# Nanobody variants against a Nocardia phosphopantetheine-binding protein

The target was a phosphopantetheine-binding protein from Nocardia, possibly a single domain of it, and the binder was a 120-residue nanobody (VHH).

Target sequence: MAGIHEQLTALFVEDLRIERSRITPQTHLVADLGFDSLAFKITLSSIEARFAVKPPEQAAMECTTFDELALLVEECVRAQGVDRSVEPDAG

Starting design: EVQLVESGGGLVQAGGSLRLSCAASGFTLSGAITTWYRQAPGKEREWVAAIYGGGTTRYADSVKGRFTISRDNSKNTVYLQMNSLKPEDTAVYYCNVLRRGSDGSPDDYWGQGTQVTVSS

Structure prediction before any mutation:
Amino acid sequence: MAGIHEQLTALFVEDLRIERSRITPQTHLVADLGFDSLAFKITLSSIEARFAVKPPEQAAMECTTFDELALLVEECVRAQGVDRSVEPDAG
Amino acid sequence: EVQLVESGGGLVQAGGSLRLSCAASGFTLSGAITTWYRQAPGKEREWVAAIYGGGTTRYADSVKGRFTISRDNSKNTVYLQMNSLKPEDTAVYYCNVLRRGSDGSPDDYWGQGTQVTVSS
Repeated sequence: MAGIHEQLTALFVEDLRIERSRITPQTHLVADLGFDSLAFKITLSSIEARFAVKPPEQAAMECTTFDELALLVEECVRAQGVDRSVEPDAG
Repeated sequence: EVQLVESGGGLVQAGGSLRLSCAASGFTLSGAITTWYRQAPGKEREWVAAIYGGGTTRYADSVKGRFTISRDNSKNTVYLQMNSLKPEDTAVYYCNVLRRGSDGSPDDYWGQGTQVTVSS
């Protein structure tokens, strides 16, 4: 079972076409990978598609490193607790 | 030693206010994500509010406009200011901290919880 960090790495490789060797927890999204506003929007769209969460755009743009973005996704997944793909019986 | 300690809970009348604290020792809250959850007896745990590493905040719809999360880095503490409290806010409130781990995995810390009881 892949954790959020591993799944986000796959997203960067597959959806953003970033070489896996460039992705470490400390990789800077802007300084190392050249993220601009379009890259952030594409990334957020891919995150929504893969994780069924919609992180606040401002919080995502405040992330400096890959790991900070992974933490944001992790928190958003926890906040969704009962997303539509896994419906709880109790309510 | 790493610890999270929630405090500030208590009994309050509907319409009243409380401020919860989540104080960290042994690690720094700046740059980490701090989230408040709550759980009433017999109910599922509910996400309440989060403050992200850069300071952006997010709230559950049920508490928007009434609760404010904030971080005081000089005291290494996150607060939840709860105004206009309602009986349905009655729960044990837990803080959770996610921070960057050395291997790229998140370190995950939980407090023991603080009881909030809102009487009608």

Every complex here was modeled, and every binding outcome is a prediction drawn from those models, not a measurement. Numbering runs sequentially along each chain and follows no antibody scheme.

The starting design sat mainly against the target's helices between A59 and A79. In CDR2, Y52 lay against target A59, L72 and E75 and hydrogen-bonded to E75, while T56 bonded to target E62 and R58 rested on target P56. I33 in CDR1 and W47 in the framework also met target E75. In CDR3, L98 and P106 supplied nonpolar contacts, and R100 and D108 formed salt bridges with target E68 and R78, respectively.

## 1. Y52D

The first variant put aspartate in place of the binder's Y52, the tyrosine touching target A59, L72 and E75. It was predicted to bind far worse than the starting design. The model found no reliable placement for it. The swap probably cost the ring's packing while bringing a negative charge close to target E75.

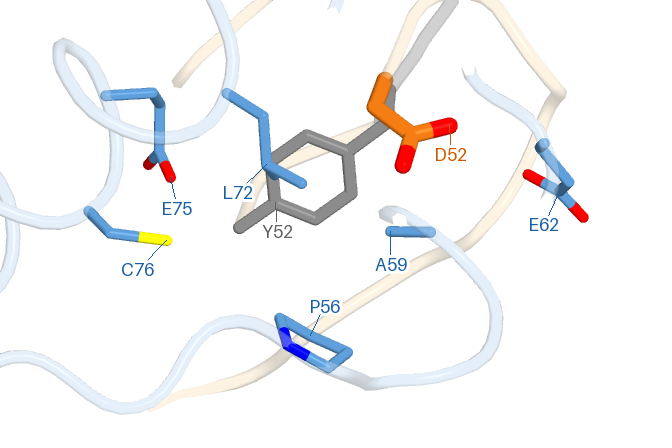
Y52D laid onto the earlier pose near target A59, L72 and E75, with the old side chain gray, the new one orange and target residues blue. Throughout, dashed lines are the polar contacts of just the one model drawn; the text counts only contacts that most of the models share.

## 2. Y52I

Isoleucine replaced the same tyrosine, which both packed against and hydrogen-bonded to target E75. By the model, this variant was much less likely to bind than the start. Its pose was uncertain. Isoleucine is hydrophobic but short and branched, so nonpolar character alone seemed insufficient here.

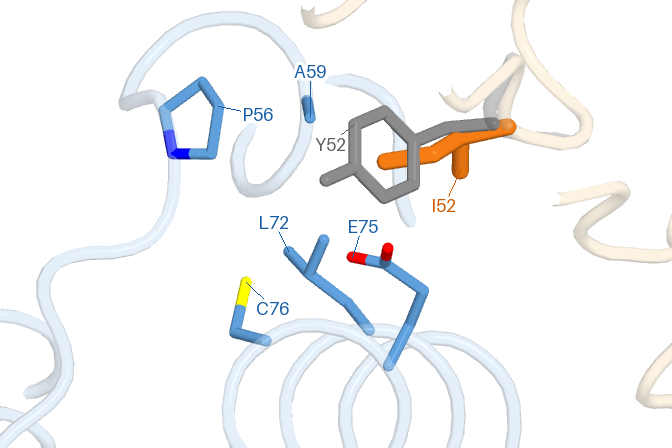
Y52I laid onto the earlier pose, beside target A59, L72 and E75.

## 3. Y52K

Binder Y52, the hydrogen-bond partner of target E75, became lysine. The swap was predicted to diminish binding sharply, and no dependable complex emerged. Lysine could in principle pair with a glutamate, but its flexible chain was presumably a poor substitute for a flat ring over target A59 and L72.

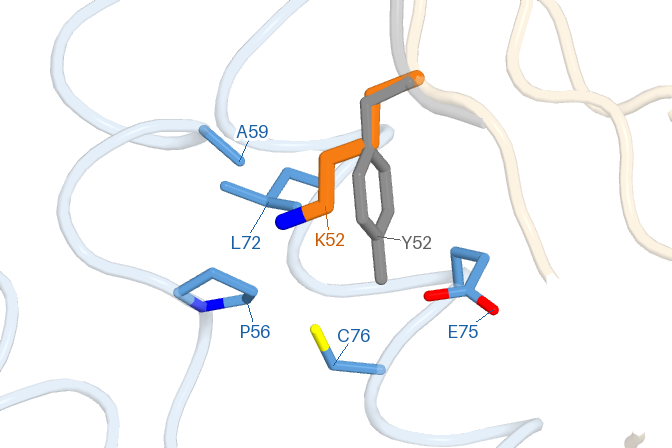
Y52K overlaid on the earlier pose, with target A59, L72 and E75.

## 4. L98V

In CDR3, L98 lay against target E74, E75 and R78 and was swapped for valine. The variant was inferior to the start by the score. Its contacts could not be assigned with confidence. Valine is a carbon shorter and may have failed to reach the nonpolar stems of those charged side chains.

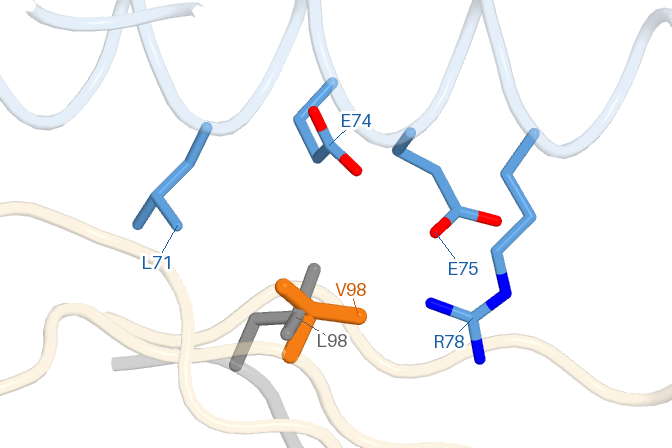
L98V with target L71, E74, E75 and R78.

## 5. Y52F and R100Y

This variant removed the hydroxyl from Y52, which bonded to target E75, and put tyrosine in place of R100, which touched target D67 and formed a salt bridge with E68. Predicted binding was far worse than for the start. The model did not settle on a pose. Two polar interactions were at stake, and this variant alone could not separate their effects.

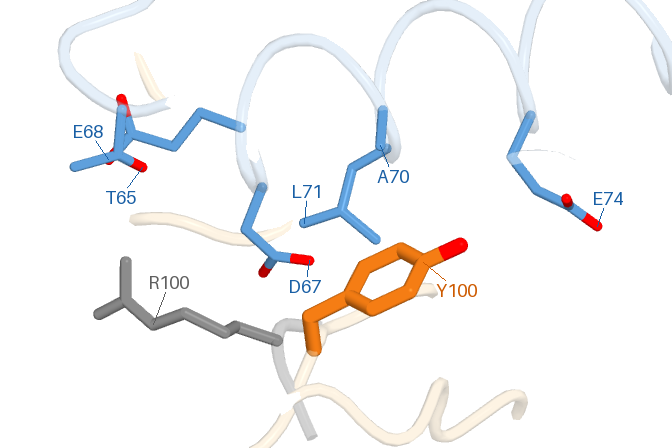
R100Y laid onto the earlier pose, near target D67, E68 and L71.

## 6. Y52F

Phenylalanine replaced Y52 on its own, at the position facing target A59, L72 and E75. This variant was far inferior to the start by the score and had no trustworthy pose. Only the hydroxyl had gone, which suggested that its bond to target E75 mattered greatly. This swap could also account for variant 5, leaving the effect of R100Y unknown.

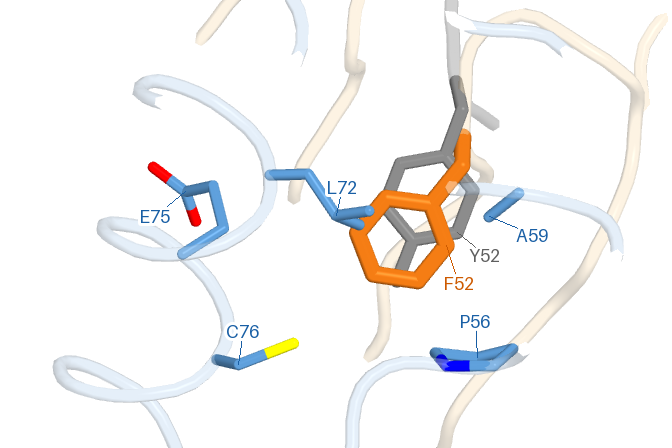
Y52F among target P56, A59, L72 and E75.

## 7. A50Y and L98M

A50 in CDR2, which only grazed target E75, became tyrosine, and L98, which rested on target E74, E75 and R78, became methionine. Together they made binding much less likely than for the start, by the model. No clear arrangement was found. A large ring may have crowded the area around target E75, or methionine may have packed less well, but neither swap was tested alone.

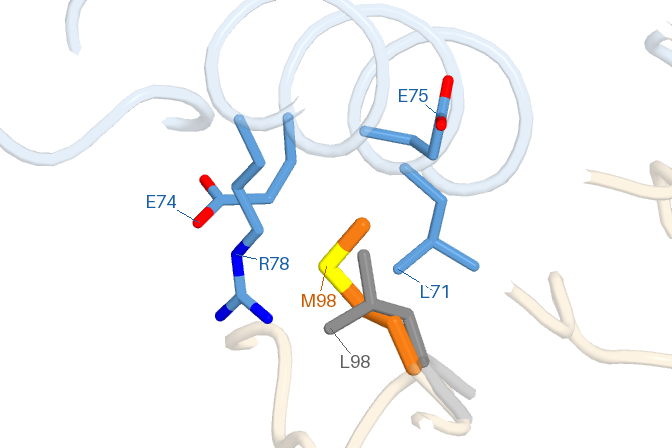
L98M overlaid on the earlier pose, with target E74, E75 and R78.

## 8. G104Y

G104 in CDR3 made only faint contact with target H5, P25 and D67 and was swapped for tyrosine. The variant was predicted to bind better than the start and became the best design so far, carrying G104Y forward.

Y104 merely brushed target H5, while binder Y52 gained a contact with target P56. The new side chain's contacts did not explain the gain, though replacing glycine may have restricted the loop's motion.

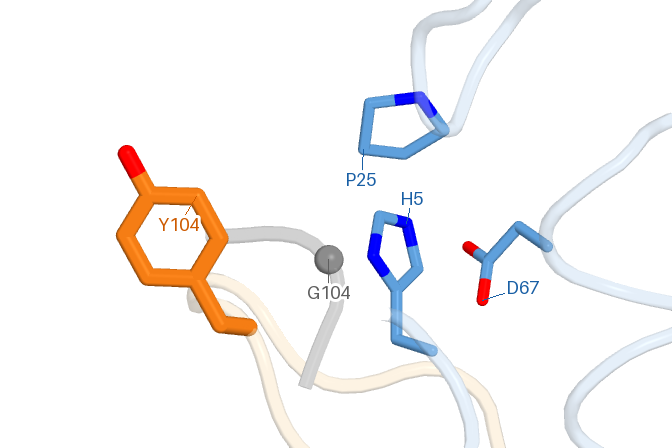
G104Y near target H5, P25 and D67.

## 9. G55S and R58V

Two CDR2 residues changed: G55, just within reach of target E62, became serine, and R58, which rested on target P56, became valine. The pair was predicted to boost binding over the G104Y design, and both swaps joined the best design so far.

The pose shifted. S55 made hydrogen bonds to target E62, including through the backbone, and V58 lay against the target's strand at R84, S85 and V86. Binder W47 now touched target R84, Y52 hydrogen-bonded to that arginine, and T57 paired backbone to backbone with target E87. Engaging the strand probably helped. Valine suits strand packing, and the old arginine might have repelled target R84, but neither swap could be credited alone.

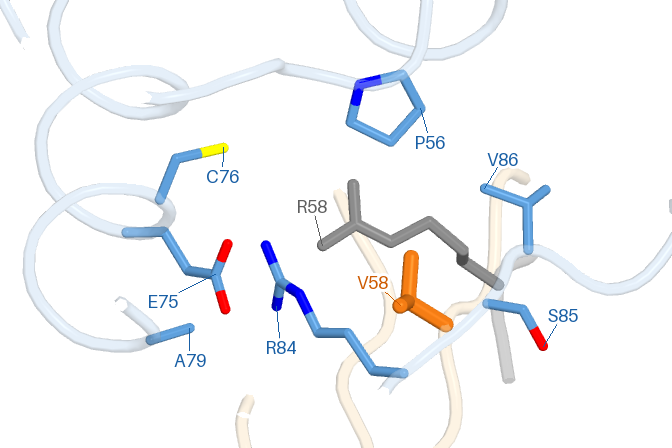
R58V with target P56, R84, S85 and V86.

## 10. Y52M and Y104F

Methionine replaced Y52, now bonded to both target E75 and R84. Phenylalanine replaced Y104, which by this stage lay on target H5 and P25 and made a backbone hydrogen bond to H5. The variant was predicted to bind far worse than the best design so far, and it could not be placed reliably. Earlier results made the loss of Y52 the likelier cause, though Y104F was not isolated.

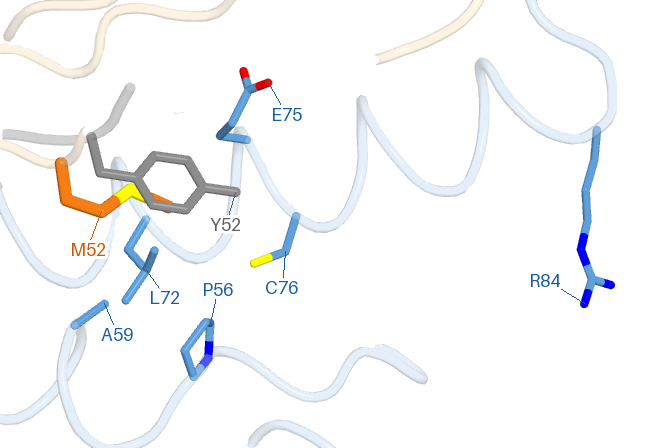
Y52M surrounded by target P56, A59, L72, E75 and R84.

## 11. Y52S

Serine took the place of Y52, which covered target P56, A59 and L72 and bonded to E75 and R84. By the score, the variant was far inferior to the best design so far. The nanobody adopted a different pose, with S52 touching and hydrogen-bonding to target D15. A hydroxyl without the ring's reach and surface apparently could not hold the original arrangement.

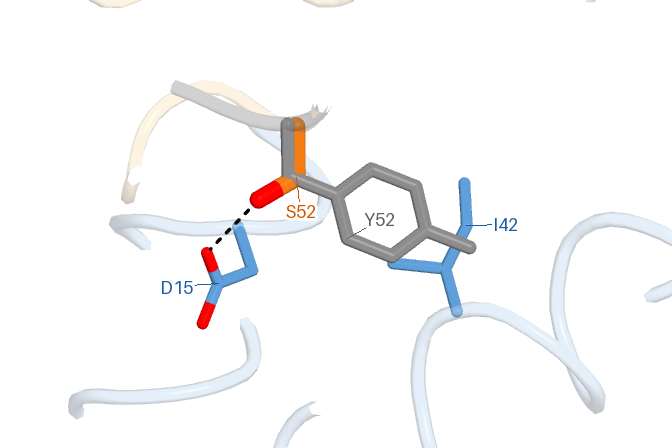
Y52S near target D15 and I42, with the old binder laid onto the new pose.

## 12. Y52M and T56I

Y52, the partner of target E75 and R84, became methionine, while T56, which touched target A59 and hydrogen-bonded to E62, became isoleucine. The model rated this variant much less likely to bind than the best design so far. It yielded no convincing pose. Methionine has neither ring nor hydroxyl, a plausible cause, although this pair left the role of T56I open.

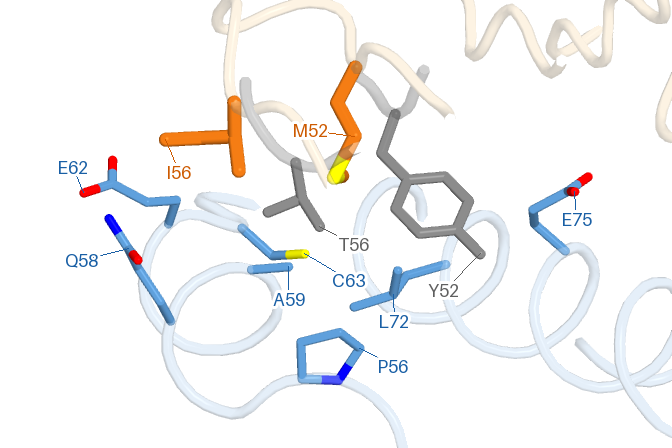
Y52M and T56I with target A59, E62, L72 and E75.

## 13. P106I

P106 in CDR3, which lay against target E74 in the current pose, was swapped for isoleucine. The change was predicted to boost binding, and it joined G104Y, G55S and R58V in the best design so far.

I106 kept the contact with target E74 and also reached H5 and L71, although binder K64 stopped packing against target S85. The larger nonpolar side chain probably filled the space between the two target helices more fully than proline had.

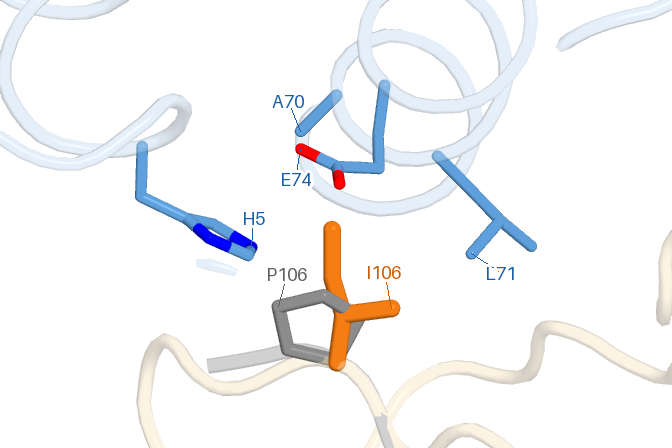
P106I beside target H5, A70, L71 and E74.

## 14. S55N

Asparagine replaced S55, which hydrogen-bonded to target E62. Predicted binding was about the same as for the best design so far, so serine stayed. N55 had only marginal contact with target E62, while binder R100 gained packing against target E68. The serine's bonds may have been worth little, or the new contact may have offset their loss.

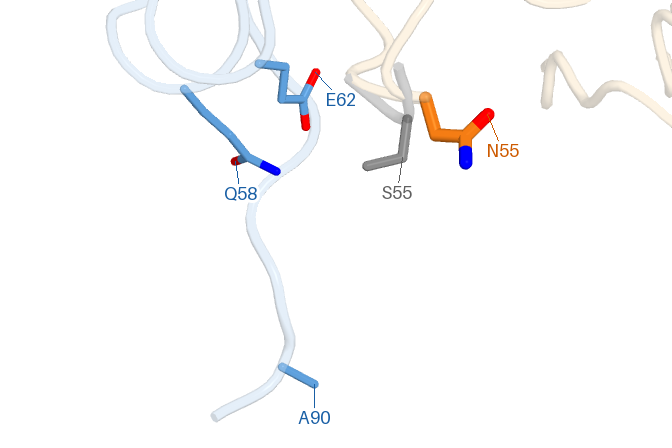
S55N near target Q58, E62 and A90.

## 15. S55N and D103Q

The same swap at S55, the partner of target E62, was combined with glutamine in place of D103, which only skimmed target P25. The variant was roughly level with the best design so far by the score, and neither swap was kept. N55 again grazed target E62, and Q103 made no lasting contact. Both positions seemed tolerant of these polar substitutions.

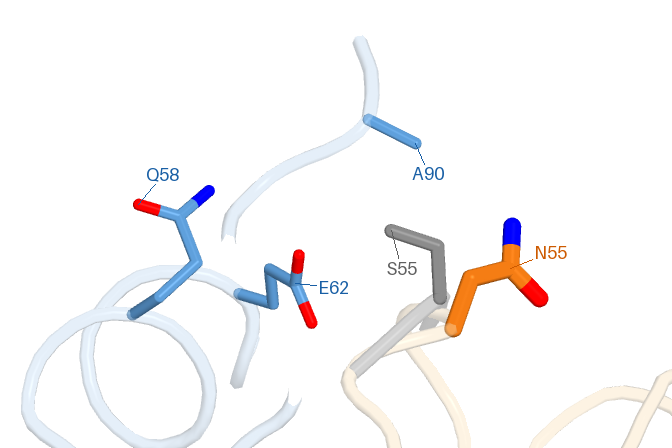
S55N in the double variant, with target Q58, E62 and A90.

## 16. Y52W and S105A

Tryptophan replaced Y52, which bonded to target E75 and R84, and alanine replaced S105, which lightly touched target H5. The pair was predicted to diminish binding greatly relative to the best design so far.

W52 kept the tyrosine's packing partners and the bond to target E75, and added target V86, but made no bond to R84. A105 had no stable contact. Binder S55 lost its bonds to target E62 and T56 came off target A59, while K64 gained packing on target S85 and N96 a bond to target R78. The bulkier ring may have pushed CDR2 out of position, though a contribution from S105A could not be excluded.

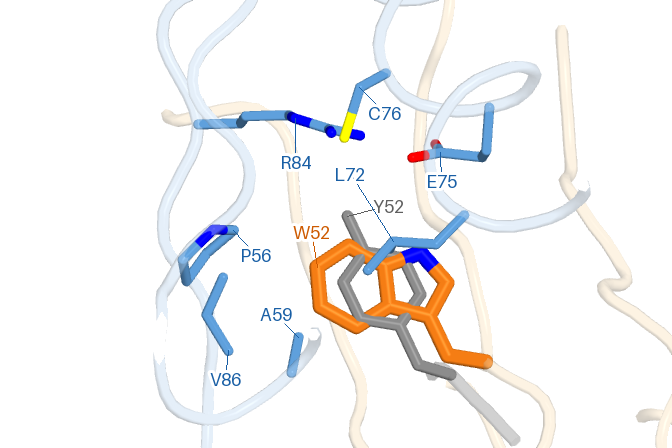
Y52W among target A59, L72, E75, R84 and V86.

## 17. I106E

Glutamate replaced I106, which rested on target H5, L71 and E74. This variant was less likely to bind than the best design so far, by the model. E106 scarcely reached target E74. The bond from binder K64 to the backbone of target V86 disappeared, as did the backbone bond from Y104 to target H5. Lost nonpolar packing and repulsion from target E74 were the likely reasons.

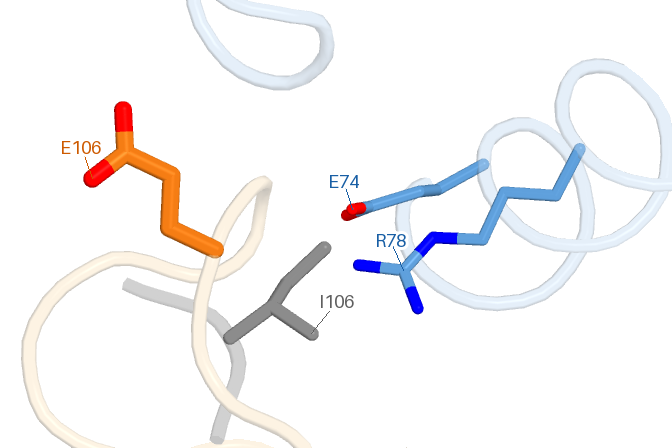
I106E near target E74 and R78, with the old binder laid onto the new pose.

## 18. Y52F

Phenylalanine again replaced Y52, this time in a design where the tyrosine bonded to target R84 as well as E75. The variant was predicted to bind far worse than the best design so far.

F52 still lay against target P56, A59, L72 and E75, but both hydrogen bonds were gone and the pose shifted. Binder W47 and V58 lost contact with target R84, and T57 lost its backbone pairing with target E87. New bonds from binder T35 to target E75, and from Y37 and N96 to target R78, did not compensate. The hydroxyl appeared to help hold the target's helix and strand against the nanobody together.

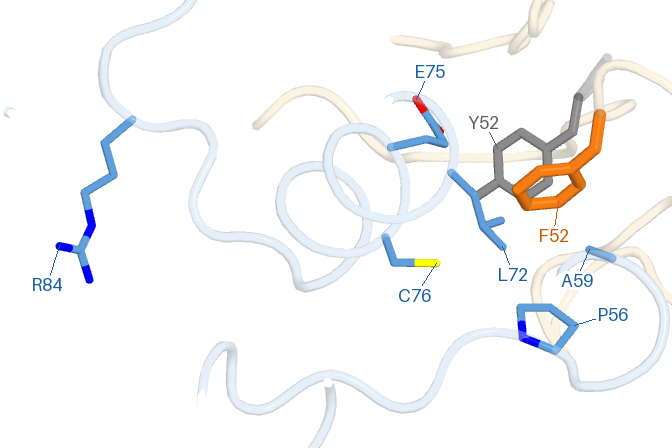
Y52F with target P56, A59, L72, E75 and R84.

## 19. T56I

T56, which touched target A59 and hydrogen-bonded to E62, was swapped for isoleucine alone. Predicted binding was essentially unchanged from the best design so far, and threonine was retained. I56 packed against target Q58, A59 and E62, while binder K64 lost its bond to the backbone of target V86. Added packing may have balanced the missing hydrogen bonds. The result also pointed to Y52M as the main liability in variant 12.

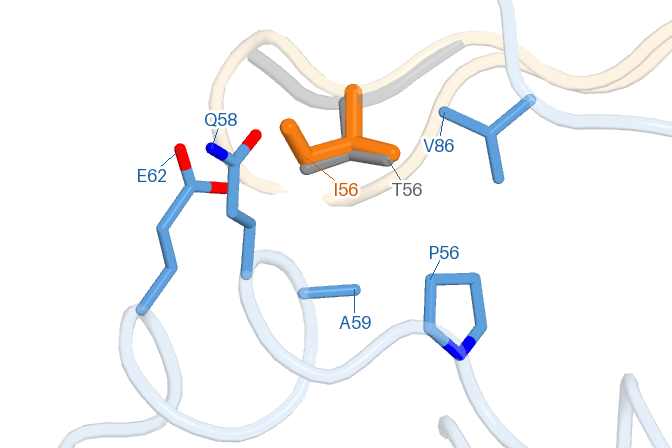
T56I beside target Q58, A59 and E62.

## The final design

The overall best was variant 13, carrying G55S, R58V, G104Y and P106I. It was predicted to bind far better than the start, and its interface was modeled with confidence.

Final sequence: EVQLVESGGGLVQAGGSLRLSCAASGFTLSGAITTWYRQAPGKEREWVAAIYGGSTTVYADSVKGRFTISRDNSKNTVYLQMNSLKPEDTAVYYCNVLRRGSDYSIDDYWGQGTQVTVSS

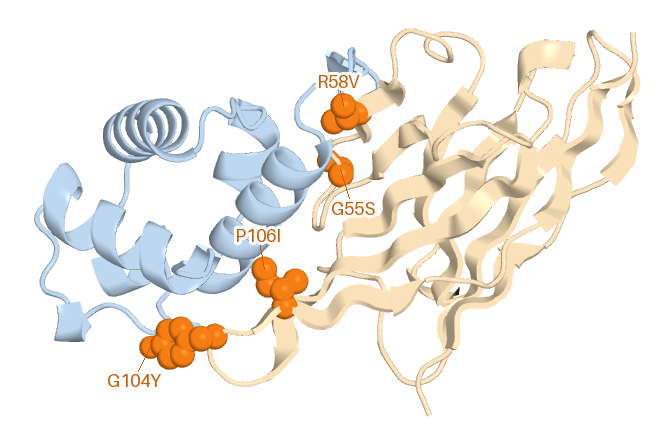
The whole final complex, with the target pale blue, the binder pale orange and the side chains that differ from the start as orange spheres.

## What this target wants from a binder

Above all, the predictions favor tyrosine at binder position 52, with its ring over target P56, A59 and L72 and its hydroxyl bonded to E75 and R84. Every variant that replaced it was far inferior by the score, even with phenylalanine.

Around that anchor, they favor nonpolar side chains with enough reach: leucine at 98 against target L71, E75 and R78, and isoleucine at 106 against target H5, L71 and E74. Tyrosine is preferred to glycine at 104, near target H5 and P25. Valine at 58 and serine at 55 are favored as a pair, in a pose where binder T57, Y59 and D61 make backbone bonds along target D83 to E87. Binder R100 and D108 supply salt bridges to target D67 and R78, although their individual worth was not tested.

There is some latitude near target E62, where asparagine at binder position 55 or isoleucine at 56 made little difference. The predictions argue against replacing Y52, shortening L98 to valine, or placing a negative charge at 106 beside target E74.